Fitting a nanobody to a HicA-related toxin-antitoxin protein

A surface made of a loop lying beside a helix poses a mixed chemical problem. Its nonpolar side chains can be buried, but covering them also displaces water from nearby backbone and polar groups, which then need new partners. The site considered here, on a HicA-related toxin-antitoxin protein from Hyphomicrobiales, is such a surface, and the binder is a 126-residue nanobody. All structures and binding changes come from computer prediction, with no laboratory measurement.

The target sequence is: MPLPGEDAGAPVPMSSKRLEKMRTNPRNDWTIEDIVKVCRDLGMNCHRPSSGSHYTVSSGFLVGALTVPYKRPIKPVYIRQLVSLADAHVRASSGGAGE

The starting nanobody is: DVQLVESGGGLVQAGGSLRVSCAASGRISSDYIVGWFRQAPGKEREFVAAISLGLGLTYYADSVKGRFTISRDSAKNTVYLQMNSLKPEDTAVYYCAAGRGNFIPKSGRADEYDYWGQGTQVTVSS

Here is the predicted structure of the unmutated complex.
């Protein structure tokens, strides 16, 4: 694992290997924990309301939210929507970064 | 290529209403957002409203919220901006823009949109 001092002058690119696997195989056995990990990797919000059977995925840079039922496996339509949201999130954060 | 053509601009008295249209040709799909921007003389282009074609999400600049409504007619591949309670400060050239994606950037930045129409003039007289 890279440690402090390694290429400190450049921002770390936002990326997620799990997201790329989701892009190529949205029909895989994906879980809500996989979505949470993608959100953590990319700096997106992933939140379970205090009541209800779903998670909300959103970005501070974007209007809208994805509502995902937690039942395993997560249906491919939600995986494809997550990929779309994540791509827009990364683009929006890159344009605004003081890099 | 996507081509966008605005229409419906004109002269209207303050308090009046006007609907501008953005007709899209080419390969516009549910993976697009369509936005309206406007530019008054001597001012920078500013965001007005946007709609997500795939998700039906809408987003409005604070200055037009409650007065303007963005909508679409997928059968005609057309996006509308209904402008009610018009004010002289709404006078501008209105541009239609399209960008790839399903979620609308909050920044309102023009560089999030890849395709642009040539604009339609809206003039609101006092």
């Amino acid at each position: 694992m890279p440690l402090p001092g390694e290429d400190a002058g450049a921002p770390v690119p936002m990326s997620s290997k799990r997201l790329e696997k989701m892009r190529t195989n949205p029909r895989n056995d994906w879980t809500i924990e996989d979505i949470v990990k993608v959100c953590r990797d990319l700096g997106m919000n992933c939140h379970r309301p205090s009541s209800g059977s779903h998670y909300t995925v959103s970005s501070g840079f974007l209007v809208g939210a994805l509502t995902v039922p937690y039942k395993r496996p997560i249906k491919p339509v939600y995986i494809r929507q997550l990929v779309s949201l994540a791509d827009a999130h990364v683009r929006a954060s890159s344009g605004g970064a003081g890099e | 290529d996507v081509q966008l053509v605005e229409s419906g601009g004109g002269l209207v008295q303050a308090g009046g209403s006007l609907r501008v249209s953005c007709a899209a040709s080419g390969r516009i799909s549910s993976d697009y957002i369509v936005g309206w921007f406007r530019q008054a003389p001597g001012k920078e282009r500013e965001f007005v409203a946007a709609i997500s074609l795939g998700l039906g999400l809408t987003y409005y600049a604070d200055s037009v919220k409650g007065r303007f409504t963005i909508s679409r007619d997928s059968a005609k591949n057309t996006v509308y901006l209904q402008m009610n309670s018009l004010k002289p400060e709404d006078t501008a050239v209105y541009y239609c823009a399209a960008g790839r994606g399903n979620f609308i950037p909050k920044s309102g930045r023009a560089d999030e949109y890849d395709y642009w129409g040539q604009g339609t003039q809206v003039t609101v007289s006092s």

Residues are numbered sequentially along each chain, without an antibody numbering scheme. Initially, the binder's CDR2 loop places Leu57 against target Gly64 and Tyr59 against target Val63. In CDR3, Asn102 hydrogen-bonds to target Ser84, and Phe103 lies between the target's loop and helix. Ile104 and Lys106 form backbone hydrogen bonds with target Val63 and Phe61, respectively. Farther along, Arg109 touches target Gly95, and Glu112 forms a salt bridge with target Arg91.

Every mutation is in the binder. Each variant is built on, and compared with, the best design so far, called the baseline.

The first variant combines R100E and F103M, and is predicted to bind much worse. Arg100 only grazes target Arg91, and glutamate makes no stable contact despite its complementary charge. Met103 keeps the contacts with target Leu62, Gly64 and Leu85, exchanging Ser84 for Ala65 and Leu66. A flexible chain may fill this space less well than a ring, but the two mutations cannot be judged separately.

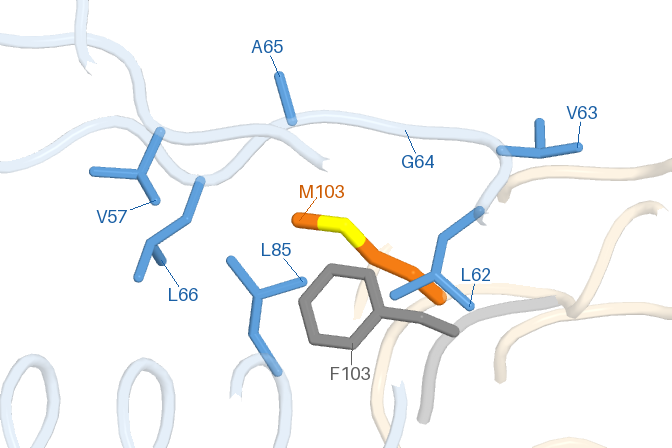
F103M is shown near target Leu62, Gly64, Leu66 and Leu85, with the old side chain gray, the new one orange and the target's residues blue. These views use one predicted model apiece and draw its polar contacts as dashes; the discussion ignores those that don't recur across predictions.

Pairing Y59R with R109L is predicted to weaken binding greatly. Arg59 still meets target Val63, though it offers this nonpolar side chain a charged chain in place of an aromatic face. Leu109 loses the contact with target Gly95. Either change could be costly, and a new contact between binder Lys106 and target Gly60 does not compensate.

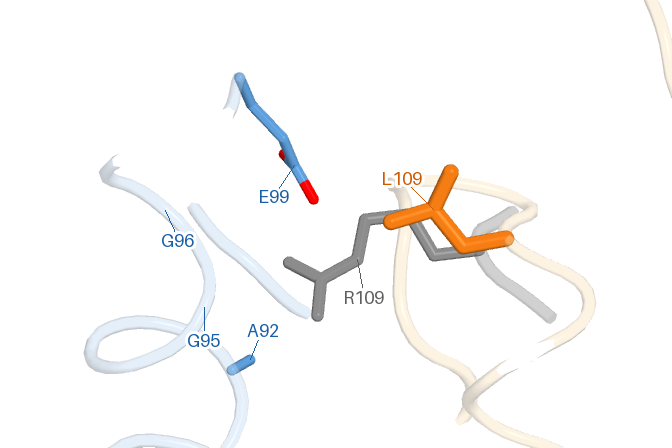
R109L is shown with target Ala92, Gly95, Gly96 and Glu99.

With I104T alone, predicted binding is far weaker. Ile104 rests against target Val63 while their backbones hydrogen-bond, whereas the threonine variant cannot be placed reliably on the target. Threonine keeps the branched shape but is smaller and more polar, which suggests that nonpolar bulk matters beside this hydrogen bond.

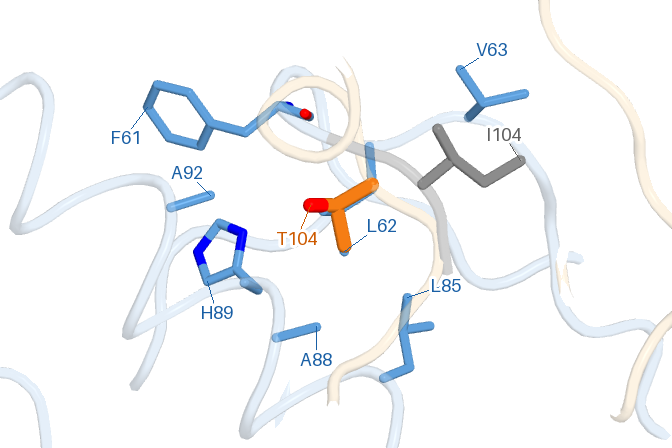
I104T, overlaid on the earlier design's pose, is shown with target Phe61, Leu62 and Val63.

F103S is strongly disfavored by the calculation. Phenylalanine reaches from target Leu62 and Gly64 in the loop to Ser84 and Leu85 in the helix. With serine, the model finds no dependable binding arrangement, probably because a small hydroxyl side chain cannot span this largely nonpolar space.

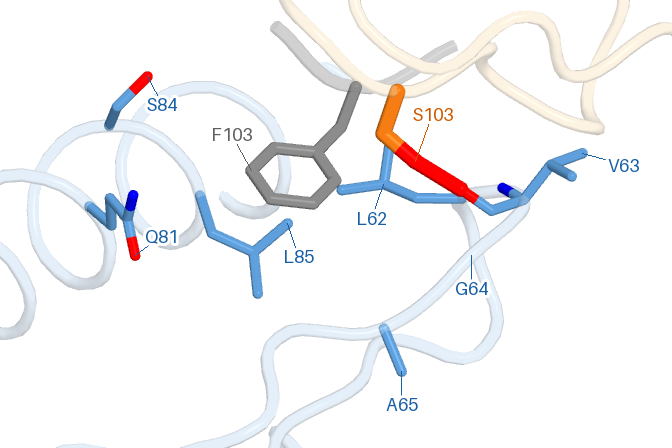
F103S is shown with target Leu62, Gly64, Ser84 and Leu85.

F103Y leaves predicted binding about the same. Tyrosine preserves the contacts with target Leu62, Gly64 and Leu85, and touches Ala65 instead of Ser84. The shared ring seems to do the work, with the hydroxyl tolerated but adding no evident benefit. The starting design remains the baseline.

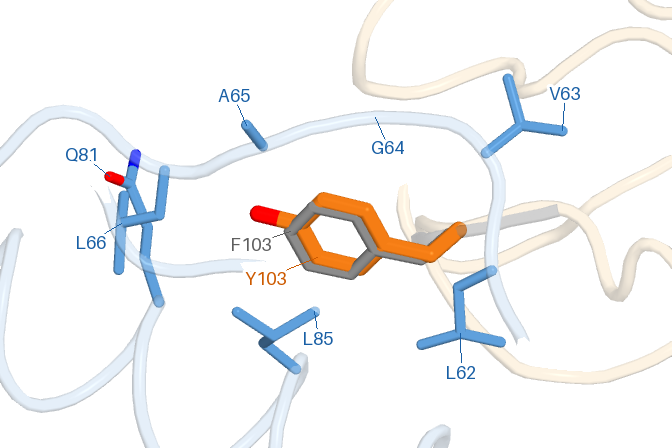
F103Y is shown with target Leu62, Gly64, Ala65 and Leu85.

Together, F103V and P105R are predicted to impair binding severely. Valine shortens the side chain that bridges loop and helix. Arginine replaces a proline that brushes target Phe61 and Leu62, freeing the backbone and adding positive charge in the vicinity of target Arg91. The resulting complex is too uncertain to show which change does the harm.

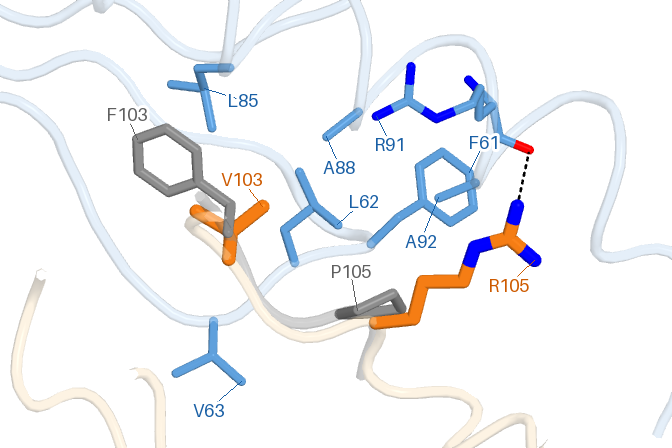
F103V and P105R are shown with target Phe61, Leu62, Leu85 and Arg91.

The combination of L57Y and N102L is predicted to strengthen binding. Tyr57 retains leucine's contact with target Gly64 and adds a hydrogen bond to the backbone of Ala65. Leu102 gives up asparagine's hydrogen bond to target Ser84 and lies against both Gln81 and Ser84, a reminder that polar residues also offer carbon surface to cover. Elsewhere, binder Phe103 gains contact with target Ala65, and Lys106 hydrogen-bonds to the backbone of target Gly60. The credit belongs to the pair, and both enter the baseline.

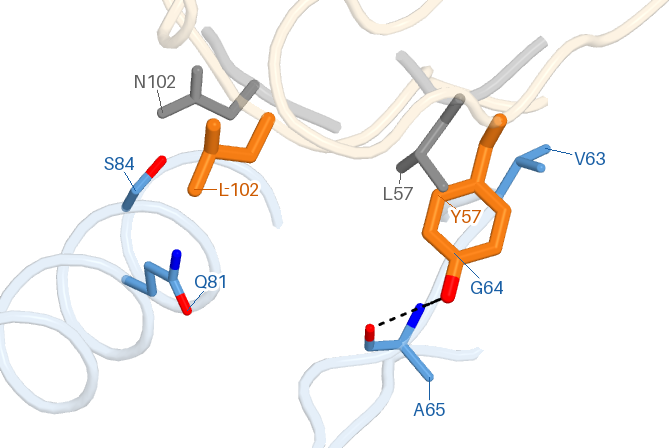
L57Y and N102L are shown with target Gly64, Ala65, Gln81 and Ser84.

On this background, L55F is predicted to bind better. Leu55 in CDR2 has no persistent contact with the target, while the larger phenylalanine just reaches target Gln81. The ring may cover the edge of the site or steady its own loop, since so light a contact hardly explains the gain. Phe55 is carried forward.

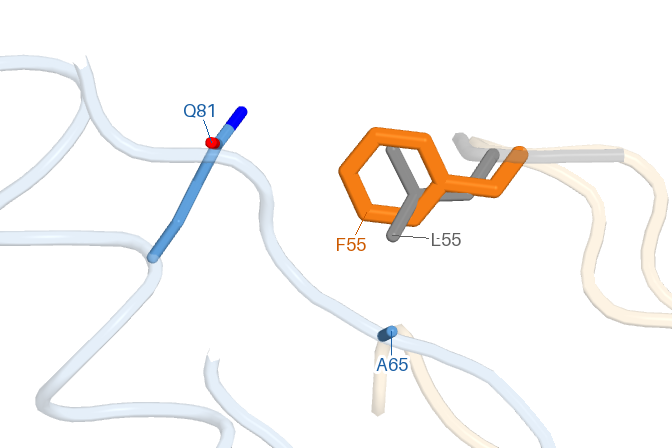
L55F is shown with target Ala65 and Gln81.

Predicted binding is weaker when F55M is combined with L102T. Met55 skims target Ala65 instead of Gln81. The shorter Thr102 loses target Gln81 and keeps only a faint contact with Ser84, and binder Lys106 loses its hydrogen bond to target Gly60. Reduced coverage of the helix is a plausible cause, and the baseline stands.

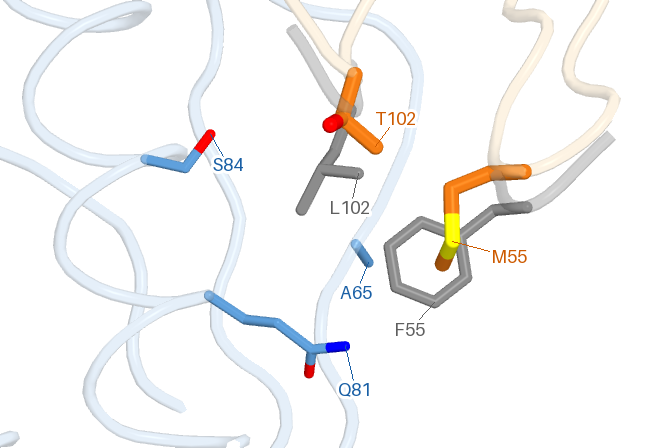
F55M and L102T are shown with target Ala65, Gln81 and Ser84.

A variant carrying G54L and P105F is favored by the calculation. Gly54 makes no lasting contact, and leucine there lightly touches target Gln81. Pro105, which in this baseline rests on target Leu62, gives way to a ring that also reaches Ala88, Arg91 and Ala92. The small alanine side chains plausibly leave room for an aromatic face against the helix. Binder Arg109 also gains a hydrogen bond to the backbone of target Arg91. Phe105 makes the more visible change, but its effect is not isolated, and both mutations join the baseline.

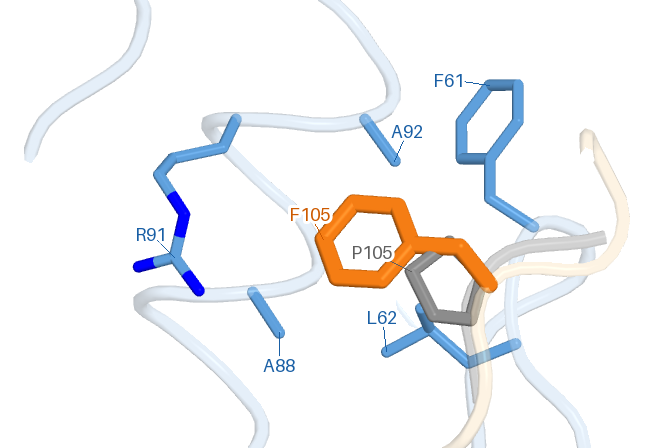
P105F is shown with target Leu62, Ala88, Arg91 and Ala92.

Introducing L102F and F105Y is predicted to impair binding. Phe102 meets target Gln81 and Ser84, as leucine does. Tyr105 keeps target Leu62, Ala88 and Ala92, but engages Arg91 through a hydrogen bond in place of close packing. The contacts do not clearly explain the decline, though they show that an added hydrogen bond need not bring a net gain.

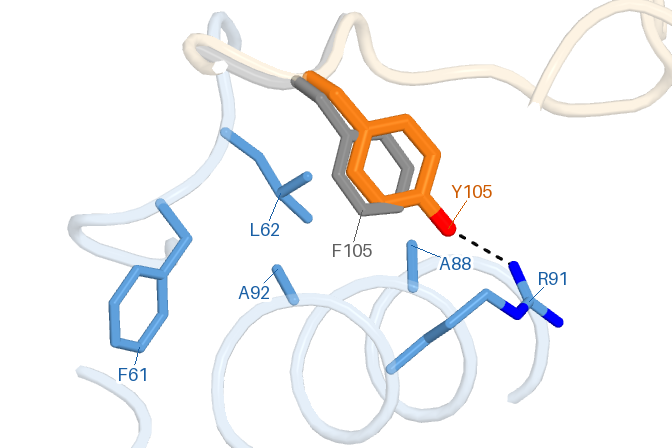
F105Y is shown with target Leu62, Ala88, Arg91 and Ala92.

The pair Y59L and I104L is predicted to bind far worse. Leu59 scarcely reaches target Val63, which tyrosine covers, while Leu104 keeps both the side-chain contact and the backbone hydrogen bond with that valine. Binder Lys106 loses its packing against target Gly60, and Arg109 its hydrogen bond to target Arg91. An altered fit around Val63 may shift the rest of CDR3, although either mutation could be responsible.

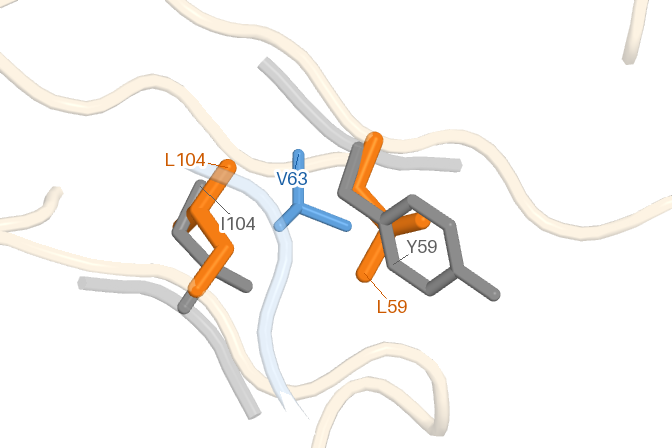
Y59L and I104L are shown with target Val63.

Y57M with F103L is heavily disfavored by the calculation. Methionine lacks the hydroxyl that Tyr57 can offer the backbone of target Ala65. Leucine replaces a ring that by now touches target Leu62, Gly64, Ala65, Leu66 and Leu85. No trustworthy arrangement emerges, so nonpolar character alone seems insufficient at one or both positions.

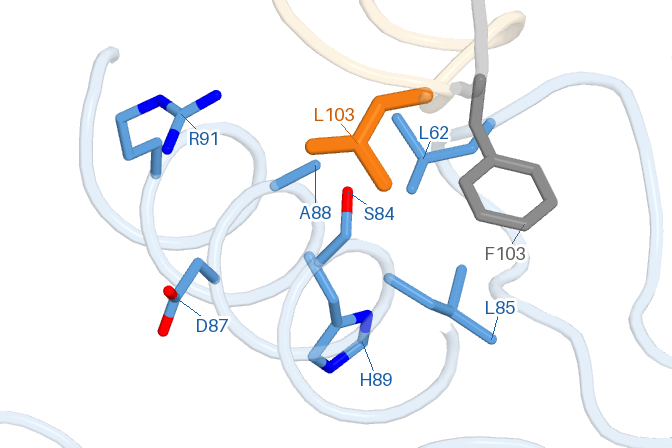
F103L, overlaid on the earlier design's pose, is shown with target Leu62, Leu85 and Ala88.

By itself, F103Q is predicted to weaken binding sharply. The model again cannot settle on a placement. Glutamine has more reach than serine, but its flexible chain and polar amide are probably poor partners for the target leucines around Phe103. Of the replacements tried here, only tyrosine preserves predicted binding, consistent with a need for an aromatic ring.

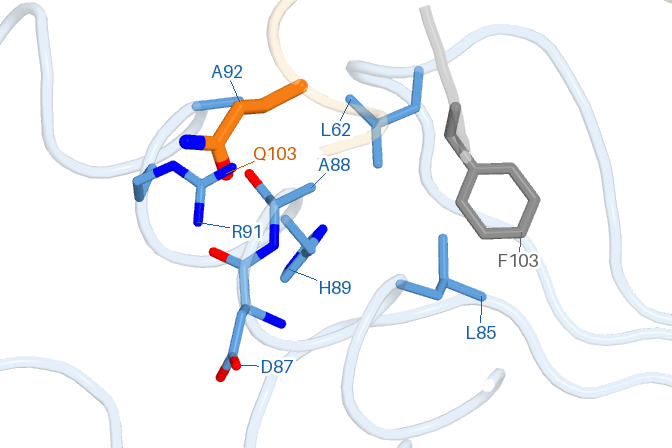
F103Q, overlaid on the earlier design's pose, is shown with target Leu62, Leu85 and Ala88.

When L54Q accompanies K106V, predicted binding is much weaker. Gln54 loses leucine's light touch on target Gln81. Lys106 runs along the target loop from Gly60 to Val63, hydrogen-bonding to the backbones of Gly60 and Phe61, whereas valine retains only the Val63 contact. The short, branched side chain probably cannot follow the loop, though a contribution from position 54 remains possible.

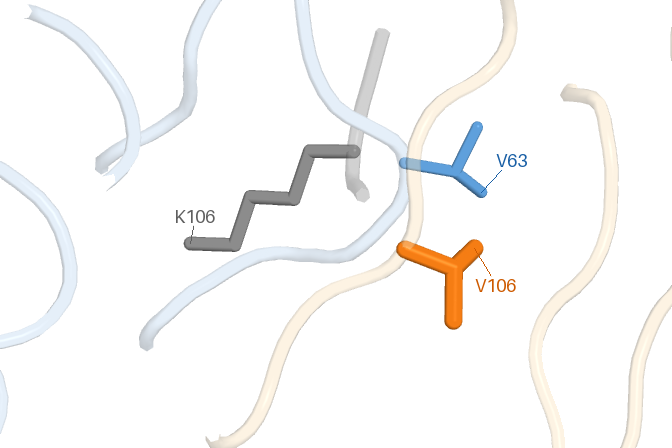
K106V is shown with target Val63, with the old binder overlaid on the new pose.

R109S combined with E112L is predicted to bind worse. Ser109 loses the hydrogen bond to the backbone of target Arg91. Leu112 still touches that arginine but cannot form glutamate's salt bridge, and binder Phe105 loses contact with it too. Together these changes suggest that Arg91 is better served by polar partners at these positions, and neither mutation is kept.

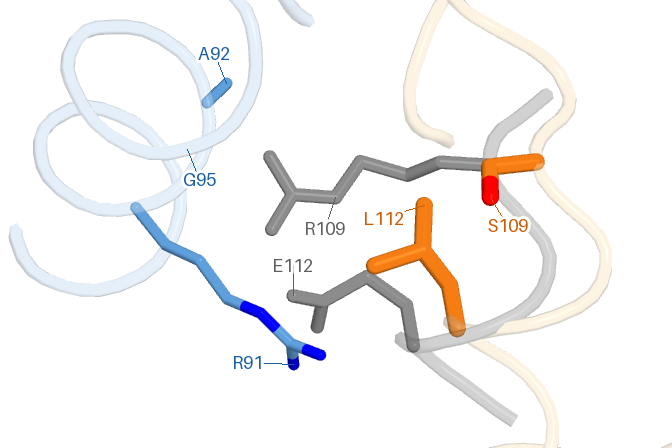
R109S and E112L are shown with target Arg91, Ala92 and Gly95.

The best design overall carries G54L, L55F, L57Y, N102L and P105F. It is predicted to bind far better than the starting nanobody, and its interface is modelled with confidence.

Its sequence is: DVQLVESGGGLVQAGGSLRVSCAASGRISSDYIVGWFRQAPGKEREFVAAISLLFGYTYYADSVKGRFTISRDSAKNTVYLQMNSLKPEDTAVYYCAAGRGLFIFKSGRADEYDYWGQGTQVTVSS

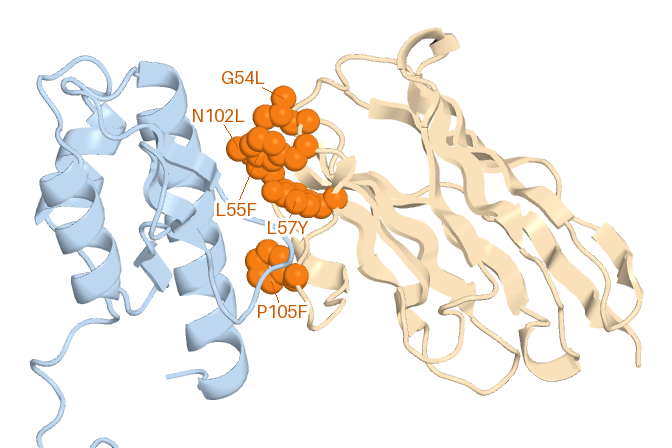
The final complex is shown with the target pale blue, the binder pale orange and the side chains that differ from the start as orange spheres.

For this target, the predictions favor a binder that follows the backbone of the Gly60 to Ala65 loop while covering the adjacent helix with large nonpolar side chains. The clearest preferences are an aromatic ring at binder position 103, between target Leu62 and Leu85, and isoleucine at 104, against target Val63. Phenylalanine at 55 also helps, for less evident reasons. The remaining preferences rest on paired mutations. Along the target loop, they are tyrosines at binder positions 57 and 59 and the long lysine at 106. Along the helix, they are leucines at 54 and 102 near target Gln81, phenylalanine at 105 over target Ala88 and Ala92, and Arg109 and Glu112 as polar partners for target Arg91. The calculations argue against small or polar aliphatic side chains at 103 and 104, against shortening the residues that line the target loop, and against giving up the polar contacts with Arg91.